Reading a nanobody interface on a short-chain dehydrogenase, one substitution at a time

One lysine stands out at this binding site. It sits on a target helix, and its long side chain offers a binder two things at once: a positive charge at the tip and a greasy stretch of carbon leading up to it. The target is a short-chain dehydrogenase from Caballeronia arvi, a member of a large family of enzymes that typically use NAD(H) or NADP(H); the chain shown may be one domain of it.

Target sequence: MDVNYFGTLAMTRAFAPALARTHGSAMLNMLSMLALVSLPMAATYSASKAAALSLTRSVRAEFEAQGTQVVGVLAVQTETEMGGKLPEPRMTPQEVVNDALDAIEAGISDEIVAGSQSRGVHQAFIADPKGLQAKMSTRLPQRG

The binder is a nanobody, numbered sequentially along the chain shown.

Starting binder sequence: EVQLVESGGGLVQAGGSLRLSCVASGIGADIDYMAWYRQPPGNERDWVATIFNDKGNSADSVKGRFTVSRDNAKNTLYLQMNSLEPEDTATYYCWDIFRFIWGQGTLVTVSS

Predicted complex (target, then binder):
């Protein structure tokens, strides 16, 4: 709820005159580390986030002339996205929101890595992106 | 069930060293893709170092002082902490990157 709510709110705020008057307009797009690597068990979700990343990059270029920041938020799942599948403790939505708001305050118009668990996963991606994908690919969906 | 158990924490004086261990156990347990995190008193858990295959990286605040390593035969991840400072006081956790499993933590206290 909270992460999805703020994503929706950021889209609304990017089109509202109040955002343009306060800090310039800004858009937050809630992405995923699965925009960068595919998890076969969640192939449709991974594909949707990769597509969302591509769209975010295009929108950023389009909105540059009007001074609108477009921040793509790369994060692992939070407690609000889970439905109970990831072990506790999980990243909180507040942790992700705080990092996203910090990026807006800093004038960033780019992808950011939000949340402590996201930083750990992102460092694995930086170190060996092909190796990370190979490990993700050992996690296949059940057939049957 | 994969389980992670940290050990090796304790009280150490500034400038000292500690070596933390994280043992992975259970069916399918491995330590191929692991991270160390720490939670200072009154603060959130934050990333310290990652090891992925035999490649590693660490946070700027500990770079050059902390080294992550592993012993695959023992399913054990290590964090070697040198030149400890009071700011390093925290509960240290290991974390399995793919399973999102945490250990129970081991407390490190660095006194002046």
């Amino acid at each position: 709820m909270d992460v999805n709510y703020f994503g929706t709110l950021a889209m609304t705020r990017a089109f509202a005159p109040a955002l343009a008057r306060t800090h310039g307009s800004a858009m937050l797009n809630m992405l995923s580390m699965l925009a960068l690597v595919s998890l076969p068990m969640a192939a449709t979700y991974s594909a949707s986030k990769a597509a969302a990343l591509s769209l975010t990059r295009s929108v950023r270029a389009e909105f540059e002339a009007q001074g609108t920041q477009v921040v793509g938020v790369l994060a692992v799942q939070t407690e609000t996205e889970m439905g109970g599948k990831l072990p506790e403790p999980r990243m909180t939505p507040q942790e992700v929101v705080n990092d996203a708001l910090d990026a807006i305050e800093a004038g960033i118009s780019d992808e950011i890595v939000a949340g402590s668990q996201s930083r750990g996963v992102h460092q694995a991606f930086i170190a060996d992106p092909k190796g990370l994908q190979a490990k993700m690919s050992t996690r296949l969906p059940q057939r049957g | 069930e994969v389980q992670l158990v940290e050990s090796g924490g304790g009280l150490v004086q500034a400038g000292g060293s500690l070596r933390l261990s994280c043992v992975a156990s259970g069916i399918g347990a491995d330590i191929d893709y692991m991270a160390w995190y720490r939670q200072p008193p009154g603060n959130e858990r934050d990333w310290v170092a990652t090891i992925f295959n035999d490649k590693g990286n660490s946070a700027d605040s500990v770079k050059g002082r902390f080294t992550v390593s592993r012993d695959n035969a023992k399913n054990t991840l290590y964090l070697q902490m040198n030149s400890l400072e009071p700011e390093d006081t925290a509960t240290y956790y290991c974390w399995d990157i793919f399973r999102f499993i945490w250990g129970q933590g081991t407390l490190v206290t660095v006194s002046s």

Every structure and effect described here is computed, and no experiment has checked any of them.

The lysine is the target's Lys135. In the starting model, the binder's Asp30 (CDR1) forms a salt bridge with it, while Tyr33 (CDR1) and Phe98 (CDR3) lie against it. Elsewhere, the binder's Trp95 and Phe100 (CDR3) cover target residues around Gln117, CDR2 meets the helix bearing Ala124, and framework residues add contacts, including a salt bridge from Asp46 to the target's Arg119. Each step below substitutes one or two binder residues in the parent sequence, the best design so far.

Step 1 is F100M, in CDR3. Phe100 rests against the target's Val76, Leu86, Pro87 and Gln117. The substitution is predicted to destabilize the complex, and the parent sequence stays. Met100 keeps Val76 and Leu86 but loses Pro87 and Gln117, although the binder's Ile101 now reaches Pro87. Methionine is nonpolar but has no aromatic ring, which probably matters here.

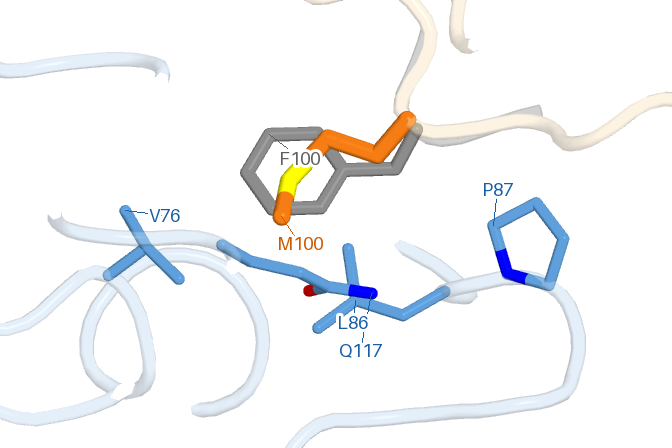
F100M, with the old side chain in gray, the new one in orange and the target's Val76, Leu86, Pro87 and Gln117 in blue. The close-ups each come from a single predicted structure, whose polar contacts are dashed; the description keeps to bonds found in a majority of the models.

Step 2 is W95R, also in CDR3, where Trp95 lies against the target's Gln117 and Val121. This one is predicted to be very harmful and is dropped. The model does not place Arg95 reliably, so its contacts cannot be read. A likely reason is that a charged side chain is a poor replacement for a large aromatic one beside Val121.

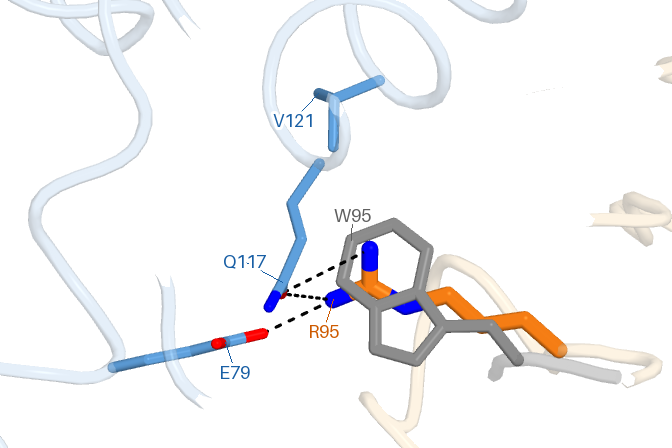
W95R, shown near the target's Glu79, Gln117 and Val121.

Step 3 pairs N57W in CDR2 with F100M again. Asn57 hydrogen-bonds to the target's Gln123, and Phe100 has the contacts seen in step 1. Together they are predicted to destabilize the complex strongly, and neither is kept. The placement of both new residues is uncertain. Since F100M alone costs less from the same parent, bulky Trp57 probably adds harm of its own.

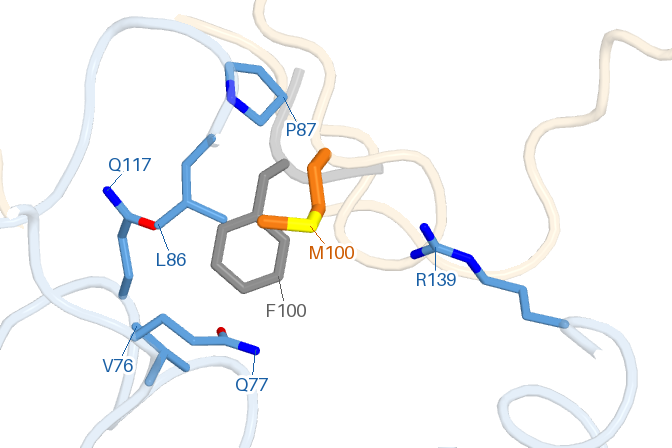
F100M as it appears in the pair with N57W, near the target's Val76, Gln77, Leu86, Pro87, Gln117 and Arg139.

Step 4 is F98Y, in CDR3. Phe98 touches the target's Leu132, Lys135 and Met136, and its backbone hydrogen-bonds to Arg139. The substitution is predicted to be harmless, with no real gain, so the parent sequence stands. Tyr98 rests on Lys135 and Arg139 and hydrogen-bonds to Thr138 and Arg139. These new polar contacts may simply offset the lost nonpolar ones.

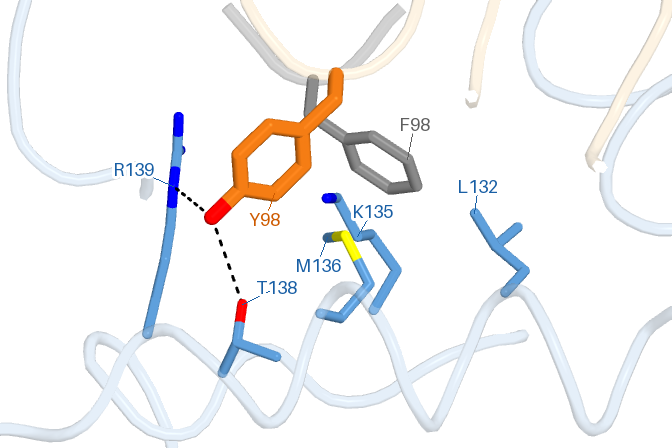
F98Y, beside the target's Leu132, Lys135, Met136, Thr138 and Arg139.

Step 5 is F52L, in CDR2, where Phe52 meets the target's Ala124 and Asp128. It too is predicted to be harmless, and it is not carried forward. Leu52 keeps both contacts, Thr50 gains Gln123, and Asn53 loses its hydrogen bond to Asp128. Either nonpolar side chain seems able to cover small Ala124.

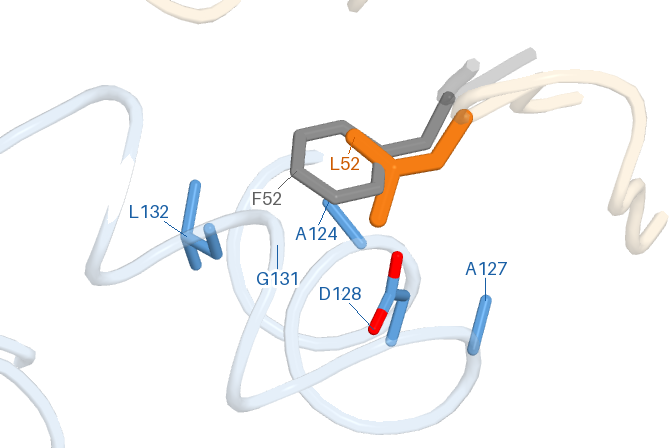
F52L, facing the target's Ala124, Ala127, Asp128, Gly131 and Leu132.

Step 6 combines T50S in CDR2 with I101D in CDR3. Thr50 sits against the target's Ala124, while Ile101 only grazes Pro87. The pair is predicted to be very harmful and is set aside. Neither new residue is modelled with confidence, so the contacts do not explain the result. Placing a charge beside nonpolar Pro87 is one suspect, but the pair cannot be separated.

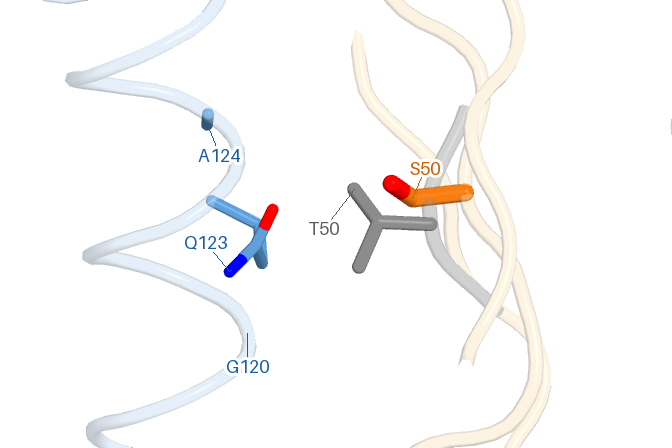
T50S, near the target's Gly120, Gln123 and Ala124.

Step 7 joins N53H in CDR2 to F100L in CDR3. Asn53 hydrogen-bonds to the target's Asp128; Phe100 covers Val76, Leu86, Pro87 and Gln117. A strong destabilization is predicted, and the parent sequence remains. Again the new side chains have no dependable position. Losing the aromatic ring at 100 would fit step 1, but the share due to His53 is unknown.

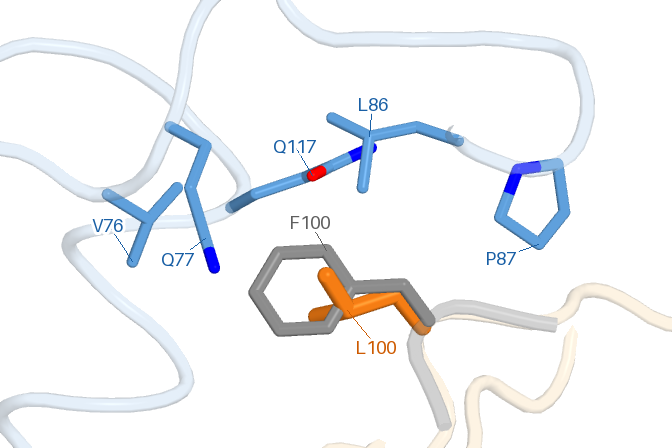
F100L, near the target's Val76, Gln77, Leu86, Pro87 and Gln117.

Step 8 makes two CDR3 substitutions, F98D and F100I. Phe98 contacts Leu132, Lys135 and Met136 on the target, and Phe100 its usual four residues. The pair is predicted to destabilize the complex and is rejected. Asp98 does form a salt bridge with Lys135 and keeps the backbone hydrogen bond to Arg139, but Ile100 touches only Leu86. The new charge pairing apparently does not make up for the lost nonpolar contact.

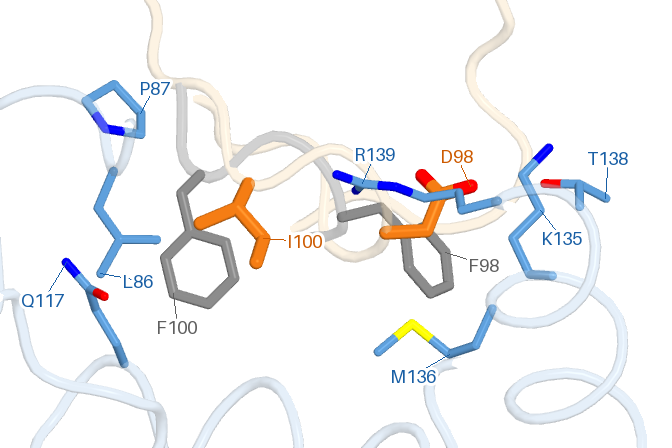
F98D and F100I, with the target's Leu86, Pro87, Gln117, Lys135, Met136, Thr138 and Arg139.

Step 9 tries F52V in CDR2 with F100V in CDR3. Phe52 rests on the target's Ala124 and Asp128, and Phe100 on the Val76 to Gln117 patch. The result is predicted to be harmful, so both are discarded. Val52 keeps its contacts and adds Ala127, whereas Val100 retains only Pro87. Valine is probably too small at position 100, though the pair alone cannot prove it.

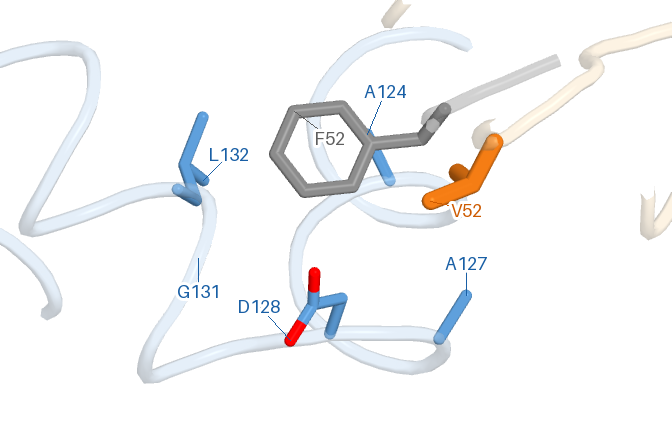
F52V, beside the target's Ala124, Ala127, Asp128, Gly131 and Leu132.

Step 10 keeps F52V but pairs it with R99T in CDR3. Arg99 has only a slight contact with the target's Pro87. This pair is predicted to stabilize the complex, and it becomes the new parent sequence. Val52 again reaches Ala124, Ala127 and Asp128, Thr50 gains Gln123, Ile97 gains Ala124, and Thr99 lies near Pro87 and Arg139. Removing a positive charge close to Arg139 may help, but the credit cannot be divided.

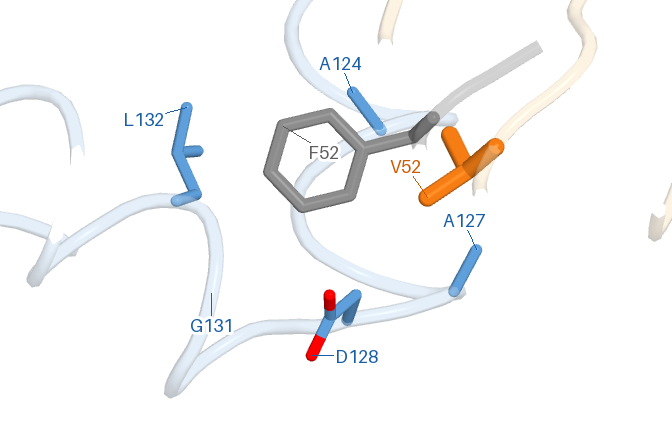
F52V in the pair with R99T, facing the target's Ala124, Ala127, Asp128, Gly131 and Leu132.

Step 11 substitutes Y33H in CDR1 and T50S in CDR2. In the current parent, Tyr33 hydrogen-bonds to the target's Asp128 and Thr50 touches Gln123. The pair is predicted to be harmless, and the parent is unchanged. His33 moves onto Lys135, and Ser50 hydrogen-bonds to the backbone of Gly120 while touching Gln123 and Ala124. Ile97 loses Val121 and Ala124, so gains and losses may cancel.

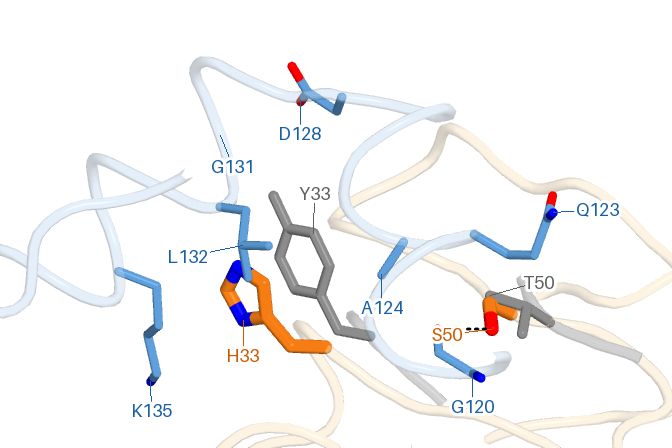
Y33H and T50S, with the target's Gly120, Gln123, Ala124, Asp128, Gly131, Leu132 and Lys135.

Step 12 is F98W, in CDR3. Phe98 now lies on the target's Lys135, with its backbone hydrogen-bonded to Arg139. No meaningful change in stability is predicted, and tryptophan is not adopted. Trp98 touches Lys135, Met136 and Arg139. One large aromatic side chain seems to serve about as well as another.

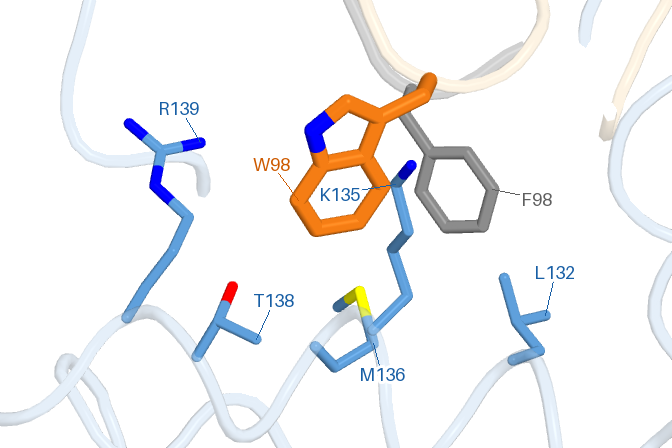
F98W, near the target's Leu132, Lys135, Met136, Thr138 and Arg139.

Step 13 is I101W, in CDR3, where Ile101 makes only a passing contact with the target's Pro87. The substitution is predicted to be harmless but no better, so isoleucine stays. Trp101 rests more fully on Pro87, while Ile97 loses Ala124. The larger surface at one point may be paid for at the other.

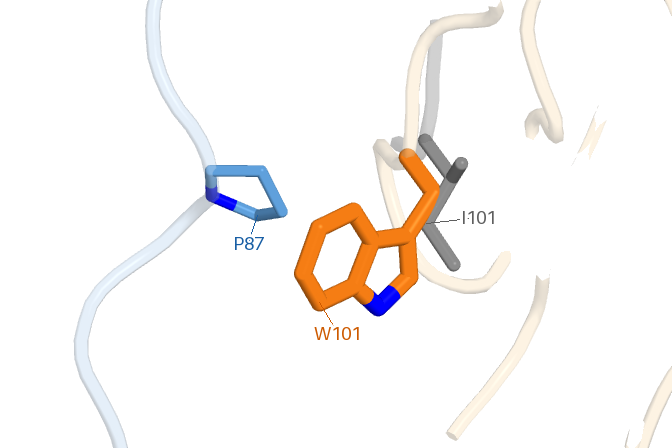
I101W, beside the target's Pro87.

Step 14 changes both neighbors of Lys135, with Y33Q in CDR1 and F98L in CDR3. Tyr33 hydrogen-bonds to the target's Asp128, and Phe98 covers Lys135. Together they are predicted to be helpful, and both enter the parent sequence. Gln33 lies on Lys135, Leu98 on Lys135 and Met136, and the binder's Asp32 gains a salt bridge with Lys135. That extra pairing of opposite charges may contribute, but neither substitution can claim the gain alone.

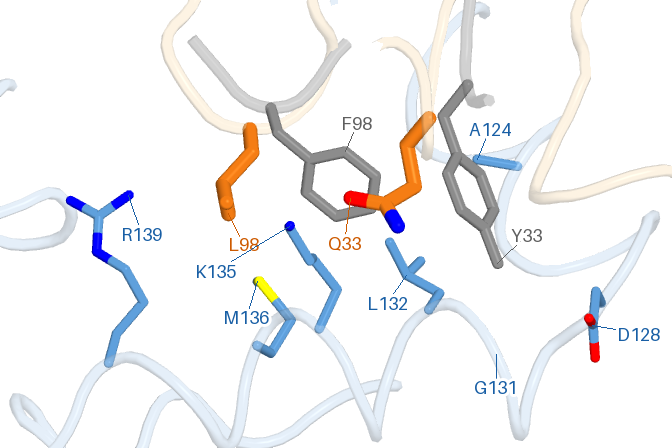
Y33Q and F98L, with the target's Ala124, Asp128, Gly131, Leu132, Lys135, Met136 and Arg139.

Step 15 is I31V, in CDR1. Ile31 has no lasting contact with the target. The substitution is predicted to be harmless, and the parent sequence is kept. Val31 makes no lasting contact either, which fits the lack of effect from trimming one nonpolar side chain to a slightly smaller one.

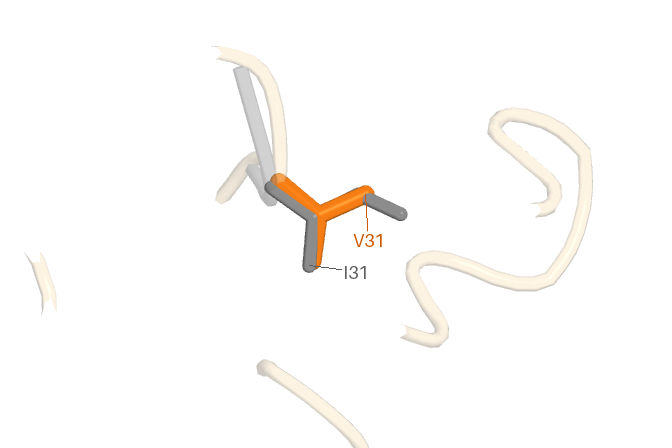
I31V, with no target residue close enough to be drawn.

Step 16 is L98W, in CDR3, starting from a leucine that touches the target's Lys135 and Met136. Its predicted effect is neutral, and Leu98 remains. Trp98 adds Arg139, and Lys55 gains Ala127, but Asn57 loses a hydrogen bond to the backbone of Gln123 and Ile97 loses Val121. The added aromatic surface may be offset by these losses.

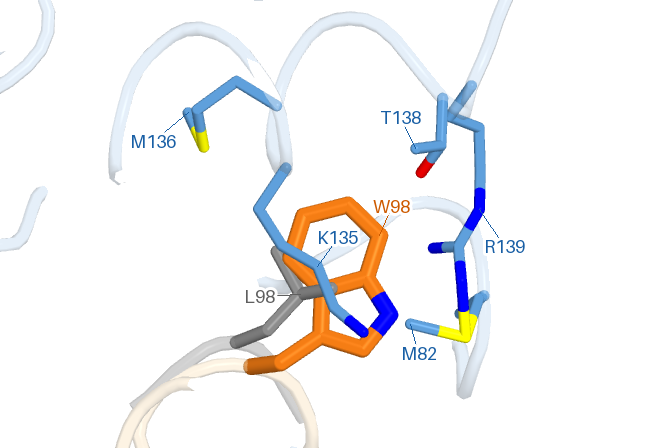
L98W, near the target's Met82, Lys135, Met136, Thr138 and Arg139.

Step 17 is Q33L, in CDR1, where Gln33 lies against the target's Lys135. The substitution is predicted to stabilize the complex, and it joins the parent sequence. Leu33 keeps Lys135 and adds Leu132, although Ile97 loses Val121. A nonpolar side chain probably suits Leu132 better than a polar one, and here the gain belongs to a single substitution.

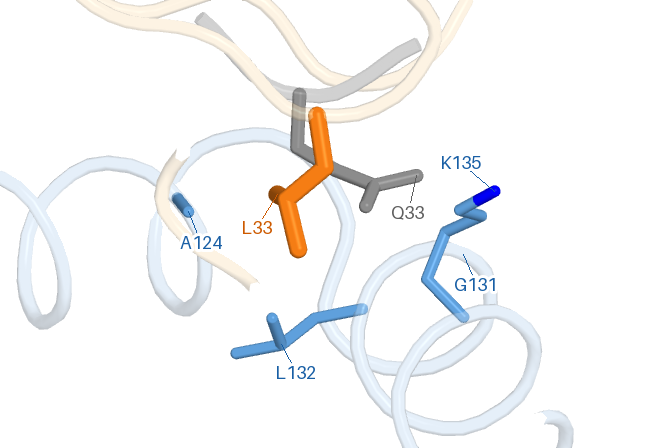
Q33L, beside the target's Ala124, Gly131, Leu132 and Lys135.

The best design overall is therefore the one from step 17, which carries Y33L, F52V, F98L and R99T. It is predicted to be far more stable in complex than the starting design.

Final binder sequence: EVQLVESGGGLVQAGGSLRLSCVASGIGADIDLMAWYRQPPGNERDWVATIVNDKGNSADSVKGRFTVSRDNAKNTLYLQMNSLEPEDTATYYCWDILTFIWGQGTLVTVSS

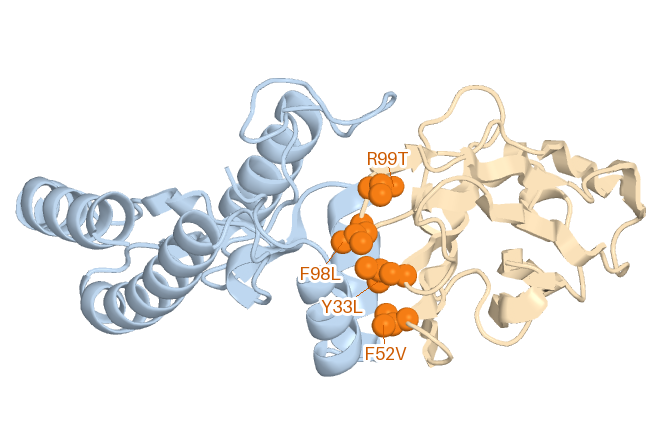
The whole final complex, with the target in pale blue, the binder in pale orange and the side chains that differ from the start as orange spheres.

What, then, does this target want from a binder? Around Lys135, the predictions favor acids to meet the charge and nonpolar side chains to cover the rest. Asp30 and Asp32 both form salt bridges in the final model, though neither was ever substituted. At position 33, leucine is favored over glutamine. Position 98 is forgiving: phenylalanine, tyrosine, tryptophan and leucine all look acceptable, while aspartate appears only in a harmful pair.

The patch formed by Val76, Leu86, Pro87 and Gln117 favors phenylalanine at position 100. Methionine is harmful there on its own, and leucine, isoleucine and valine appear only in harmful pairs. Trp95 is best kept, and arginine there is best avoided. Along the helix bearing Ala124, position 52 accepts leucine and probably valine, and Asn57 looks better left alone than replaced by tryptophan. Serine at position 50 is harmless in one pair and part of a very harmful one, so it remains in doubt, as does aspartate at 101. Framework residues Tyr37, Arg45, Asp46, Trp47 and Trp102 hold contacts throughout the starting and final models, but with no substitutions tried there, their importance is only inferred.